# Fitting a helical minibinder to a YchJ-like NTF2-like domain

How do you grip a surface crowded with arginines, where aspartates, aromatic rings and loop backbone all lie close together? That was the problem posed by this site on a bacterial YchJ-like middle NTF2-like domain-containing protein. Every structure and effect here was predicted, and nothing came from a binding experiment.

Target sequence: MNVCPCGGVPAGASYEQCCGPALANDAWPETAEALMRSRYTAFALGAEDHLFRTWHPGTRPADTTVDPDTRWAGLQVDSVAAGGPEDEHGIVEFTAHHVTAGRPGSMHEISEFARRAGRWMYVGPAAC

Starting minibinder, 67 residues: NIIKKIFKKILDAIESIVFILVDYLFKKFGPKNKKARKIERALLKIYSKIYKYLEKIKDYLLKKVNQ

Computed backbone of the complex, before any changes:
């Protein structure tokens, strides 16, 4: 049993119980947090299609690539504002831990999400 | 503002059509079909270009109206 790379919801849940359906394109994440966790797992597993599909059309890069020199080593969701199943916007603050070229590091972001046509999408870092 | 309202309606309509097509594609071929995923990527690339272009036109028109 492999714990989901995102840590799982509930905590310790397997990949198959947590982010697996989203990455397999079997189900779209129902909340901004669930989308954010699925995108973290996509970065950890190199699932570039999932990253491209879930990016807001106004902010989507031309290509989505995962840095092969970065290994993601843990995720902490620091806060969530809105982003529920019936909301149109959500903010998720997280800290992601990584090892890049043998060096430990972390990334902190306050991320903006928007629900478009019933689907949560990543917009980008929140202003300010 | 009527310009913002019109462009929002246009973009919402286009987005709805895109996802109707994607949902149909995956219903027909399955969500794991490689050809269907390739077509989805192409549709999303086109939609992103249309989205950004229409936003650019909207911004131009808003600027011109304010002159």
């Amino acid at each position: 049993m492999n714990v989901c790379p995102c840590g799982g919801v509930p905590a310790g849940a397997s990949y198959e119980q947590c982010c697996g359906p989203a990455l397999a394109n079997d189900a779209w994440p129902e909340t901004a947090e669930a989308l954010m966790r699925s995108r973290y797992t996509a970065f950890a597993l190199g699932a570039e299609d999932h990253l491209f599909r879930t990016w807001h059309p106004g902010t989507r890069p031309a290509d989505t690539t995962v840095d092969p020199d970065t290994r993601w080593a843990g995720l902490q969701v620091d806060s969530v504002a809105a982003g529920g199943p019936e909301d149109e916007h959500g903010i998720v603050e997280f800290t992601a831990h990584h090892v890049t070229a043998g060096r430990p590091g972390s990334m902190h972001e306050i991320s903006e999400f928007a629900r478009r046509a019933g689907r949560w999408m990543y917009v980008g870092p929140a202003a300010c | 503002n009527i310009i913002k309202k019109i462009f929002k309606k246009i973009l919402d309509a286009i987005e709805s059509i895109v996802f109707i097509l994607v949902d149909y594609l995956f219903k027909k071929f399955g969500p794991k079909n490689k050809k269907a995923r390739k077509i989805e990527r192409a549709l999303l690339k086109i939609y992103s270009k249309i989205y950004k272009y229409l936003e650019k036109i909207k911004d131009y028109l808003l600027k011109k109206v304010n002159q």

Each mutant was compared with the parent, meaning the best design up to that point.

## 1. Y51S

Tyr51, on binder helix 2, lay against the target's His56, Pro57 and Gly58. Placed in the parent, Y51S shifted predicted binding sharply for the worse. The mutant had no reliable pose, probably because serine was too small to cover that loop.

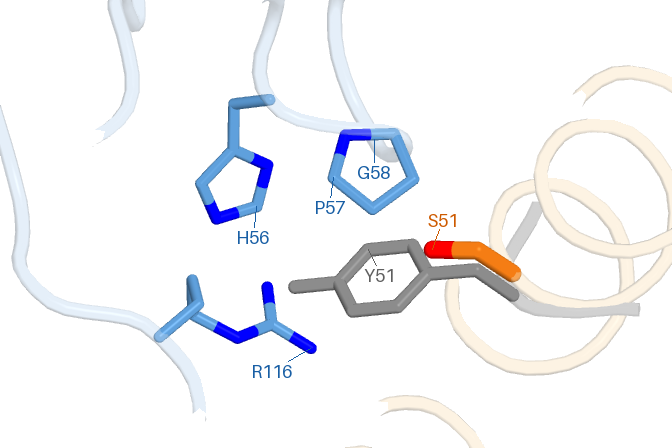
Y51S, with the old side chain gray, the new one orange, and target His56, Pro57, Gly58 and Arg116 blue. Only one of the repeated predictions is pictured each time, with dashes for its possible hydrogen bonds; the text goes by what most predictions agree on, which may be fewer bonds.

## 2. F19D

Phe19, on helix 1, rested on target Arg119 and Met121. In this binder, F19D reduced predicted binding. Asp19 formed a salt bridge with Arg119, but the Met121 contact disappeared, as did binder Asp23's bridge to that arginine. The swap apparently sacrificed packing merely to exchange one ion pair for another.

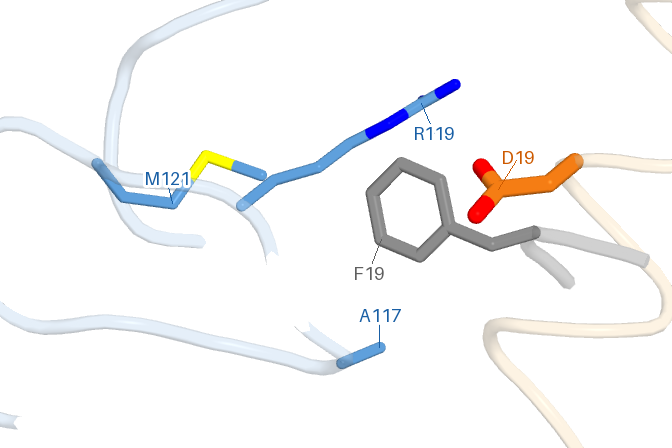
F19D beside target Ala117, Arg119 and Met121.

## 3. Y51R

Arginine replaced the binder ring covering target His56, Pro57 and Gly58. The Y51R interface was predicted to bind far worse. No dependable pose emerged, suggesting that a long, flexible cation could not stand in for the ring.

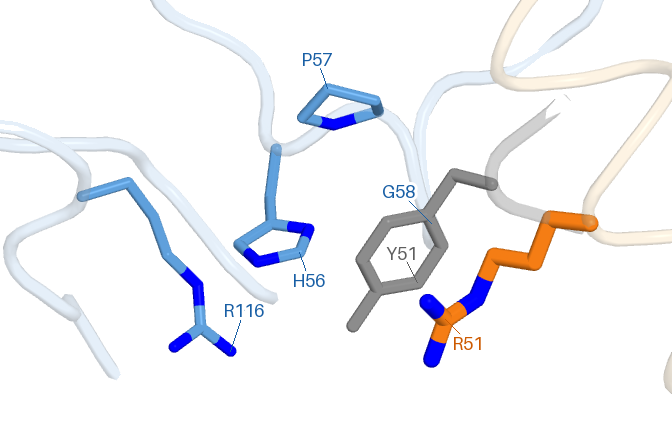
Y51R with target His56, Pro57, Gly58 and Arg116.

## 4. L44T

Leu44, on helix 2, touched target Arg53, and its backbone hydrogen-bonded to Arg60. Putting L44T into the parent left predicted binding about where it was, and leucine stayed. Thr44 leaned on target Phe52 and Arg60 instead, perhaps an even trade.

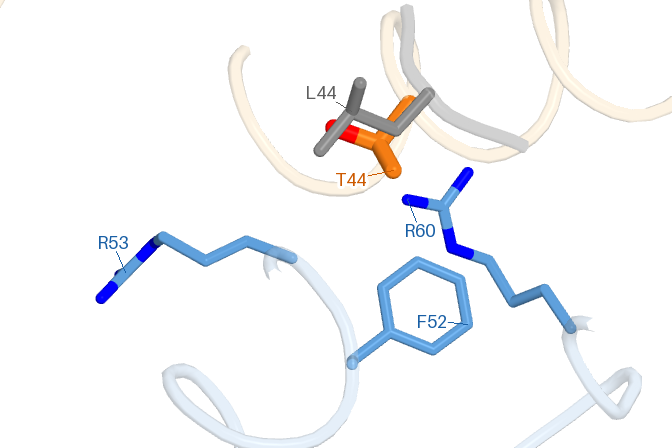
L44T among target Phe52, Arg53 and Arg60.

## 5. Y51F

This swap removed only the hydroxyl from binder Tyr51, over the target's His56–Gly58 loop. Y51F did not appreciably alter modelled binding and was not kept. Phe51 preserved the loop contacts and also reached target Arg116, so the ring seemed to be what mattered.

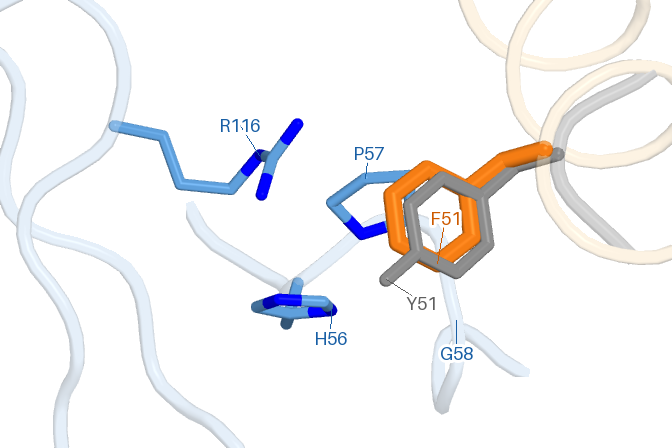
Y51F near target His56, Pro57, Gly58 and Arg116.

## 6. E15Q

Glu15, on helix 1, lay against target Arg116 and formed a salt bridge with it. The E15Q interface was predicted to bind far better, and this mutant became the parent.

Gln15 hydrogen-bonded to the backbone of Arg116 and nestled against that residue, Ala117 and Met121. Binder Phe19 and Phe26 also gained contact with target Arg53, although binder Lys52 lost a hydrogen bond to the backbone of target Arg60. An amide can donate hydrogen bonds and is cheaper to bury than a carboxylate, which may have outweighed the lost salt bridge.

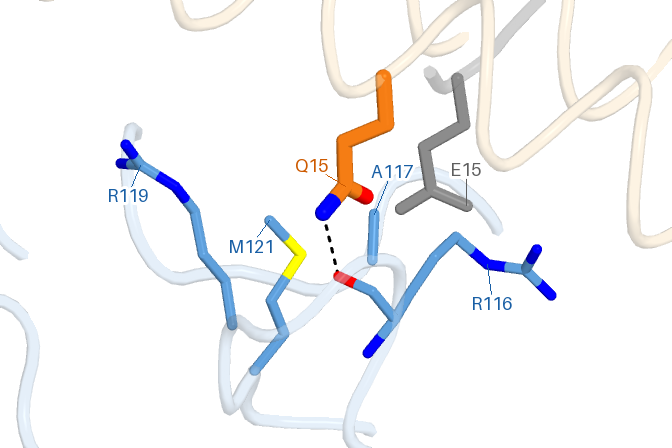
E15Q beside target Arg116, Ala117, Arg119 and Met121.

## 7. R41D

Arg41, on helix 2, paired with target Asp49 and rested on Phe52. Introduced into the new parent, R41D moved predicted binding steeply downward. No pose could be trusted, plausibly because the swap set one carboxylate against another.

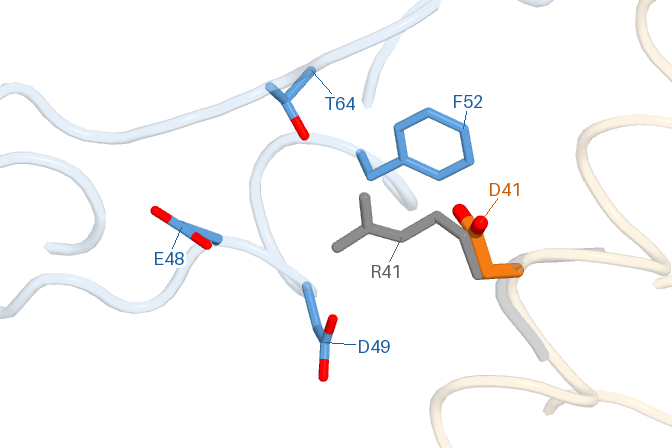
R41D overlaid on the parent's pose, with target Glu48, Asp49, Phe52 and Thr64.

## 8. R41S

Small, neutral serine replaced the same binder arginine facing target Asp49 and Phe52. R41S greatly reduced computed binding. Again there was no reliable pose, so losing the arginine appeared damaging even without an added negative charge.

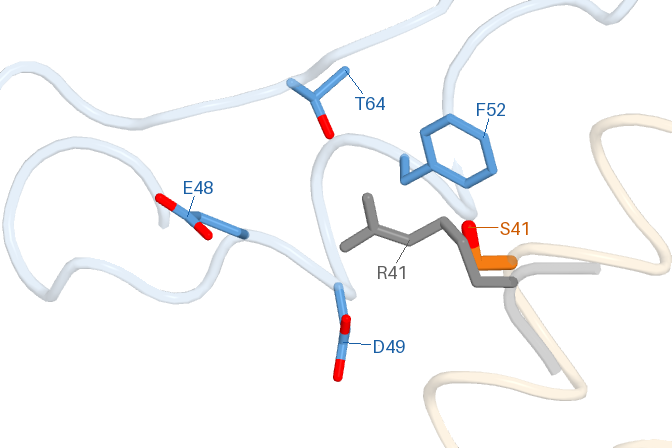
R41S overlaid on the parent's pose, near target Glu48, Asp49, Phe52 and Thr64.

## 9. Y51I

In this parent, Tyr51 touched target Arg116 as well as His56, Pro57 and Gly58. The Y51I interface was expected to bind far worse. The binder could not be placed with confidence. Hydrophobicity alone seemed insufficient, since branched isoleucine lacks the flat face that tyrosine and phenylalanine offer a proline.

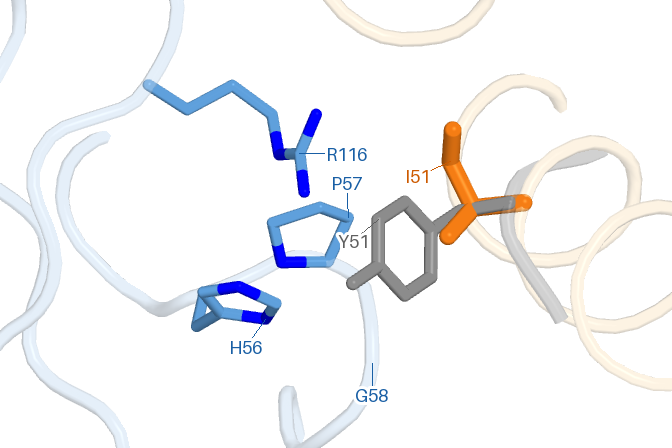
Y51I overlaid on the parent's pose, with target His56, Pro57, Gly58 and Arg116.

## 10. L44Q

Binder Leu44 now sat among target Phe52, Arg53 and Arg60, its backbone bonded to Arg60. In the parent, L44Q shifted predicted binding unfavorably. Gln44 kept that bond but packed only against Phe52, and binder Gln15 lost its hold on target Arg116. Unlike compact threonine, a longer polar side chain may have fitted poorly between the ring and the arginine stems.

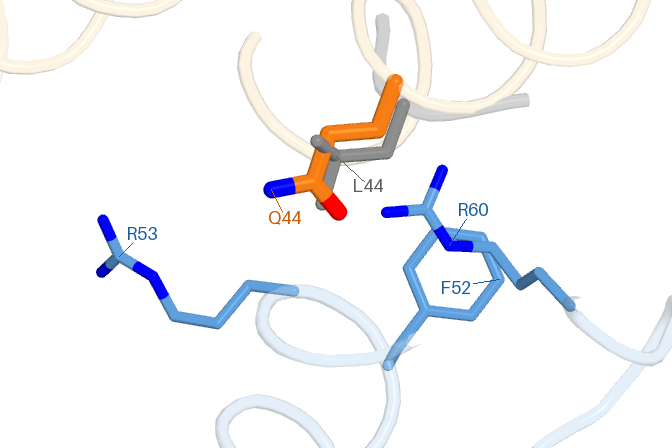
L44Q among target Phe52, Arg53 and Arg60.

## 11. K8E

Lys8, on helix 1, only grazed target Arg116. In this binder, K8E boosted predicted binding, and it was carried forward with E15Q. Glu8 made a salt bridge to Arg116 and hydrogen-bonded to it through its own backbone. Replacing a like charge with an opposite one probably explained the gain, which came even though binder Phe19 and Phe26 loosened from target Arg53.

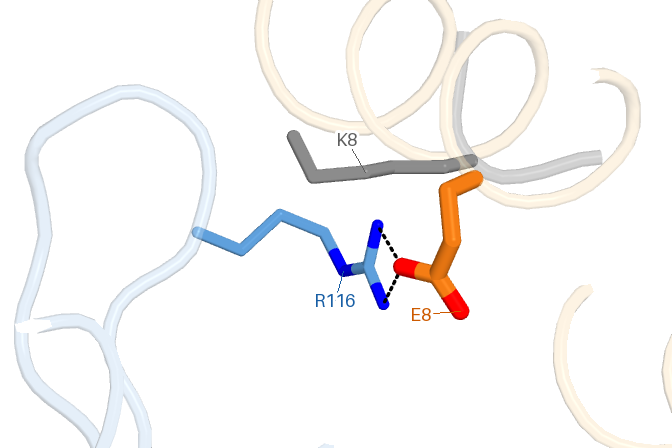
K8E beside target Arg116.

## 12. S48D

Ser48, on helix 2, touched target Pro57 and hydrogen-bonded to both its backbone and Arg60. The S48D interface bound worse in the prediction. Asp48 gained a salt bridge with Arg60 but lost the bond to Pro57, while binder Glu8 and Gln15 lost hydrogen bonds to target Arg116. A small hydroxyl that can both donate and accept likely suited this spot better than a charge.

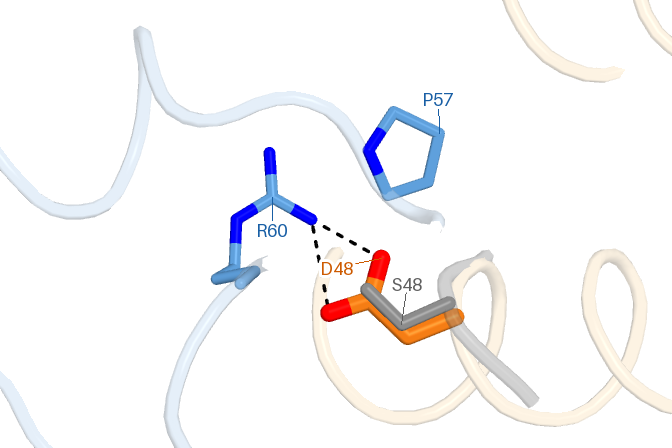
S48D with target Pro57 and Arg60.

## 13. P31V

Pro31, in the binder's connecting loop, just brushed target Ala24. Adding P31V to the parent left modelled binding essentially unchanged, so proline remained. Val31 only skimmed target Ala24 and Asn25, presumably too lightly to matter.

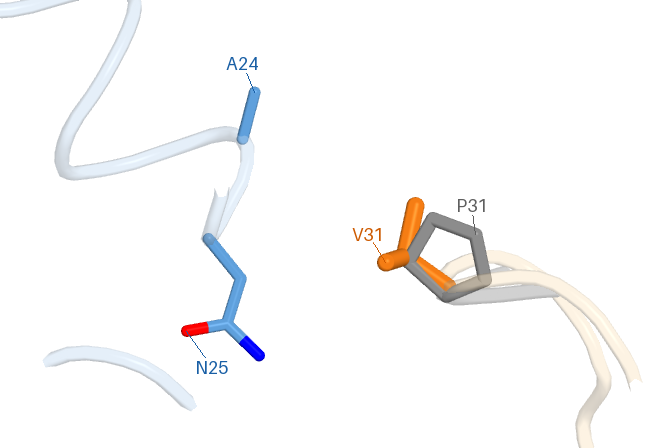
P31V near target Ala24 and Asn25.

## 14. S48K

Lysine replaced the binder serine that linked target Pro57 and Arg60. S48K cut predicted binding severely. The mutant found no convincing pose, probably because a long cation crowded the loop and repelled Arg60.

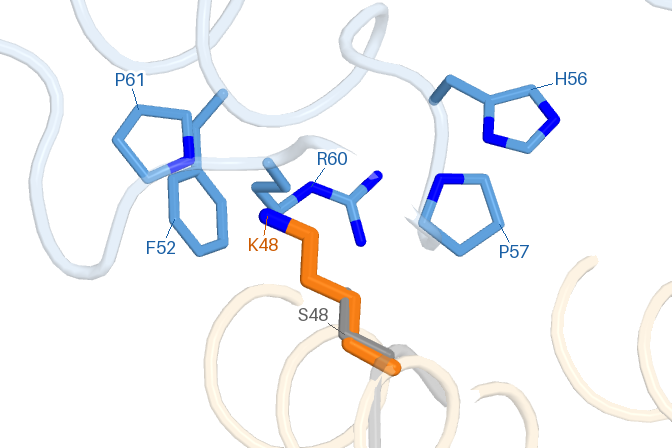
S48K with target Phe52, His56, Pro57, Arg60 and Pro61.

## 15. R41Q

This swap put a neutral amide where binder Arg41 met target Asp49 and Phe52. The R41Q interface was computed to bind far worse. Gln41 still touched Phe52, but the salt bridge was gone, and helix 1 lost hydrogen bonds to target Arg116. Together with the aspartate and serine mutants, this pointed to the Asp49 pairing as an anchor.

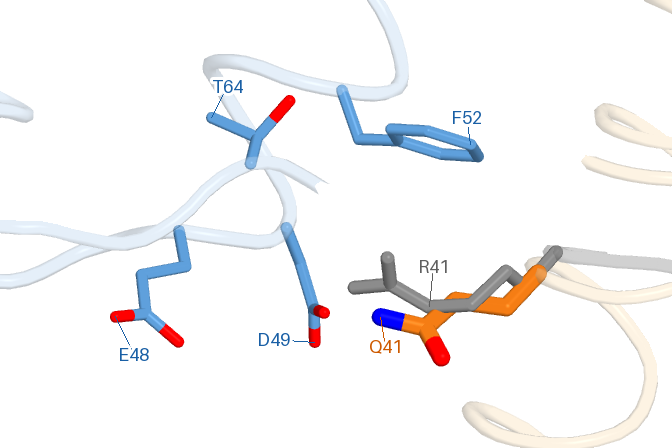
R41Q beside target Glu48, Asp49, Phe52 and Thr64.

## 16. F26Y

Phe26, on helix 1, made only glancing contact with target Asn25 and Arg53. Placed in the parent, F26Y shifted predicted binding favorably and was kept. Tyr26 settled against both residues and hydrogen-bonded to Arg53. Binder Phe19 regained Arg53 and binder Asp23 bonded to Asn25, though binder Arg37 traded its salt bridge with target Asp49 for simple packing. The added hydroxyl may have steadied this polar edge of the site.

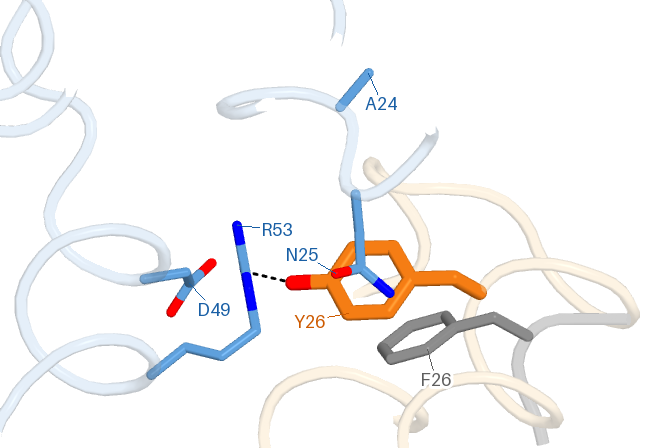
F26Y with target Ala24, Asn25, Asp49 and Arg53.

## What this target wants from a binder

The best design combined E15Q, K8E and F26Y. It had a confidently modelled interface and was predicted to bind far better than the start.

Final sequence: NIIKKIFEKILDAIQSIVFILVDYLYKKFGPKNKKARKIERALLKIYSKIYKYLEKIKDYLLKKVNQ

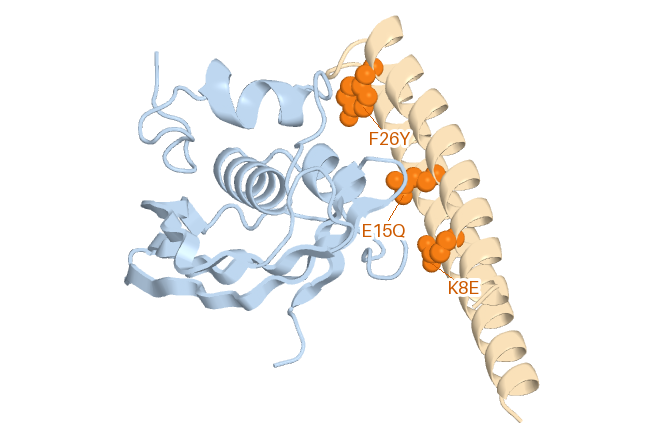
The final complex, with the target pale blue, the binder pale orange and the changed side chains as orange spheres.

On binder helix 1, the predictions favored glutamate at 8 for the charge of target Arg116 and glutamine at 15 for its backbone. They also favored phenylalanine at 19 against target Arg119 and Met121, and tyrosine at 26 beside target Asn25 and Arg53.

On helix 2, they favored arginine at 41 for target Asp49, a small serine at 48 between target Pro57 and Arg60, and an aromatic ring at 51 over the target's His56–Gly58 loop. Leucine suited position 44, with threonine comparable in the starting design, and loop position 31 tolerated valine.

The predictions argued against removing the charge at 41 or the ring at 51, and against glutamine at 44 or either charge at 48. Nor did every target arginine call for an acid. Aspartates at 19 and 48 made salt bridges yet lowered predicted binding, whereas the acid that helped replaced a lysine with almost no contacts to lose.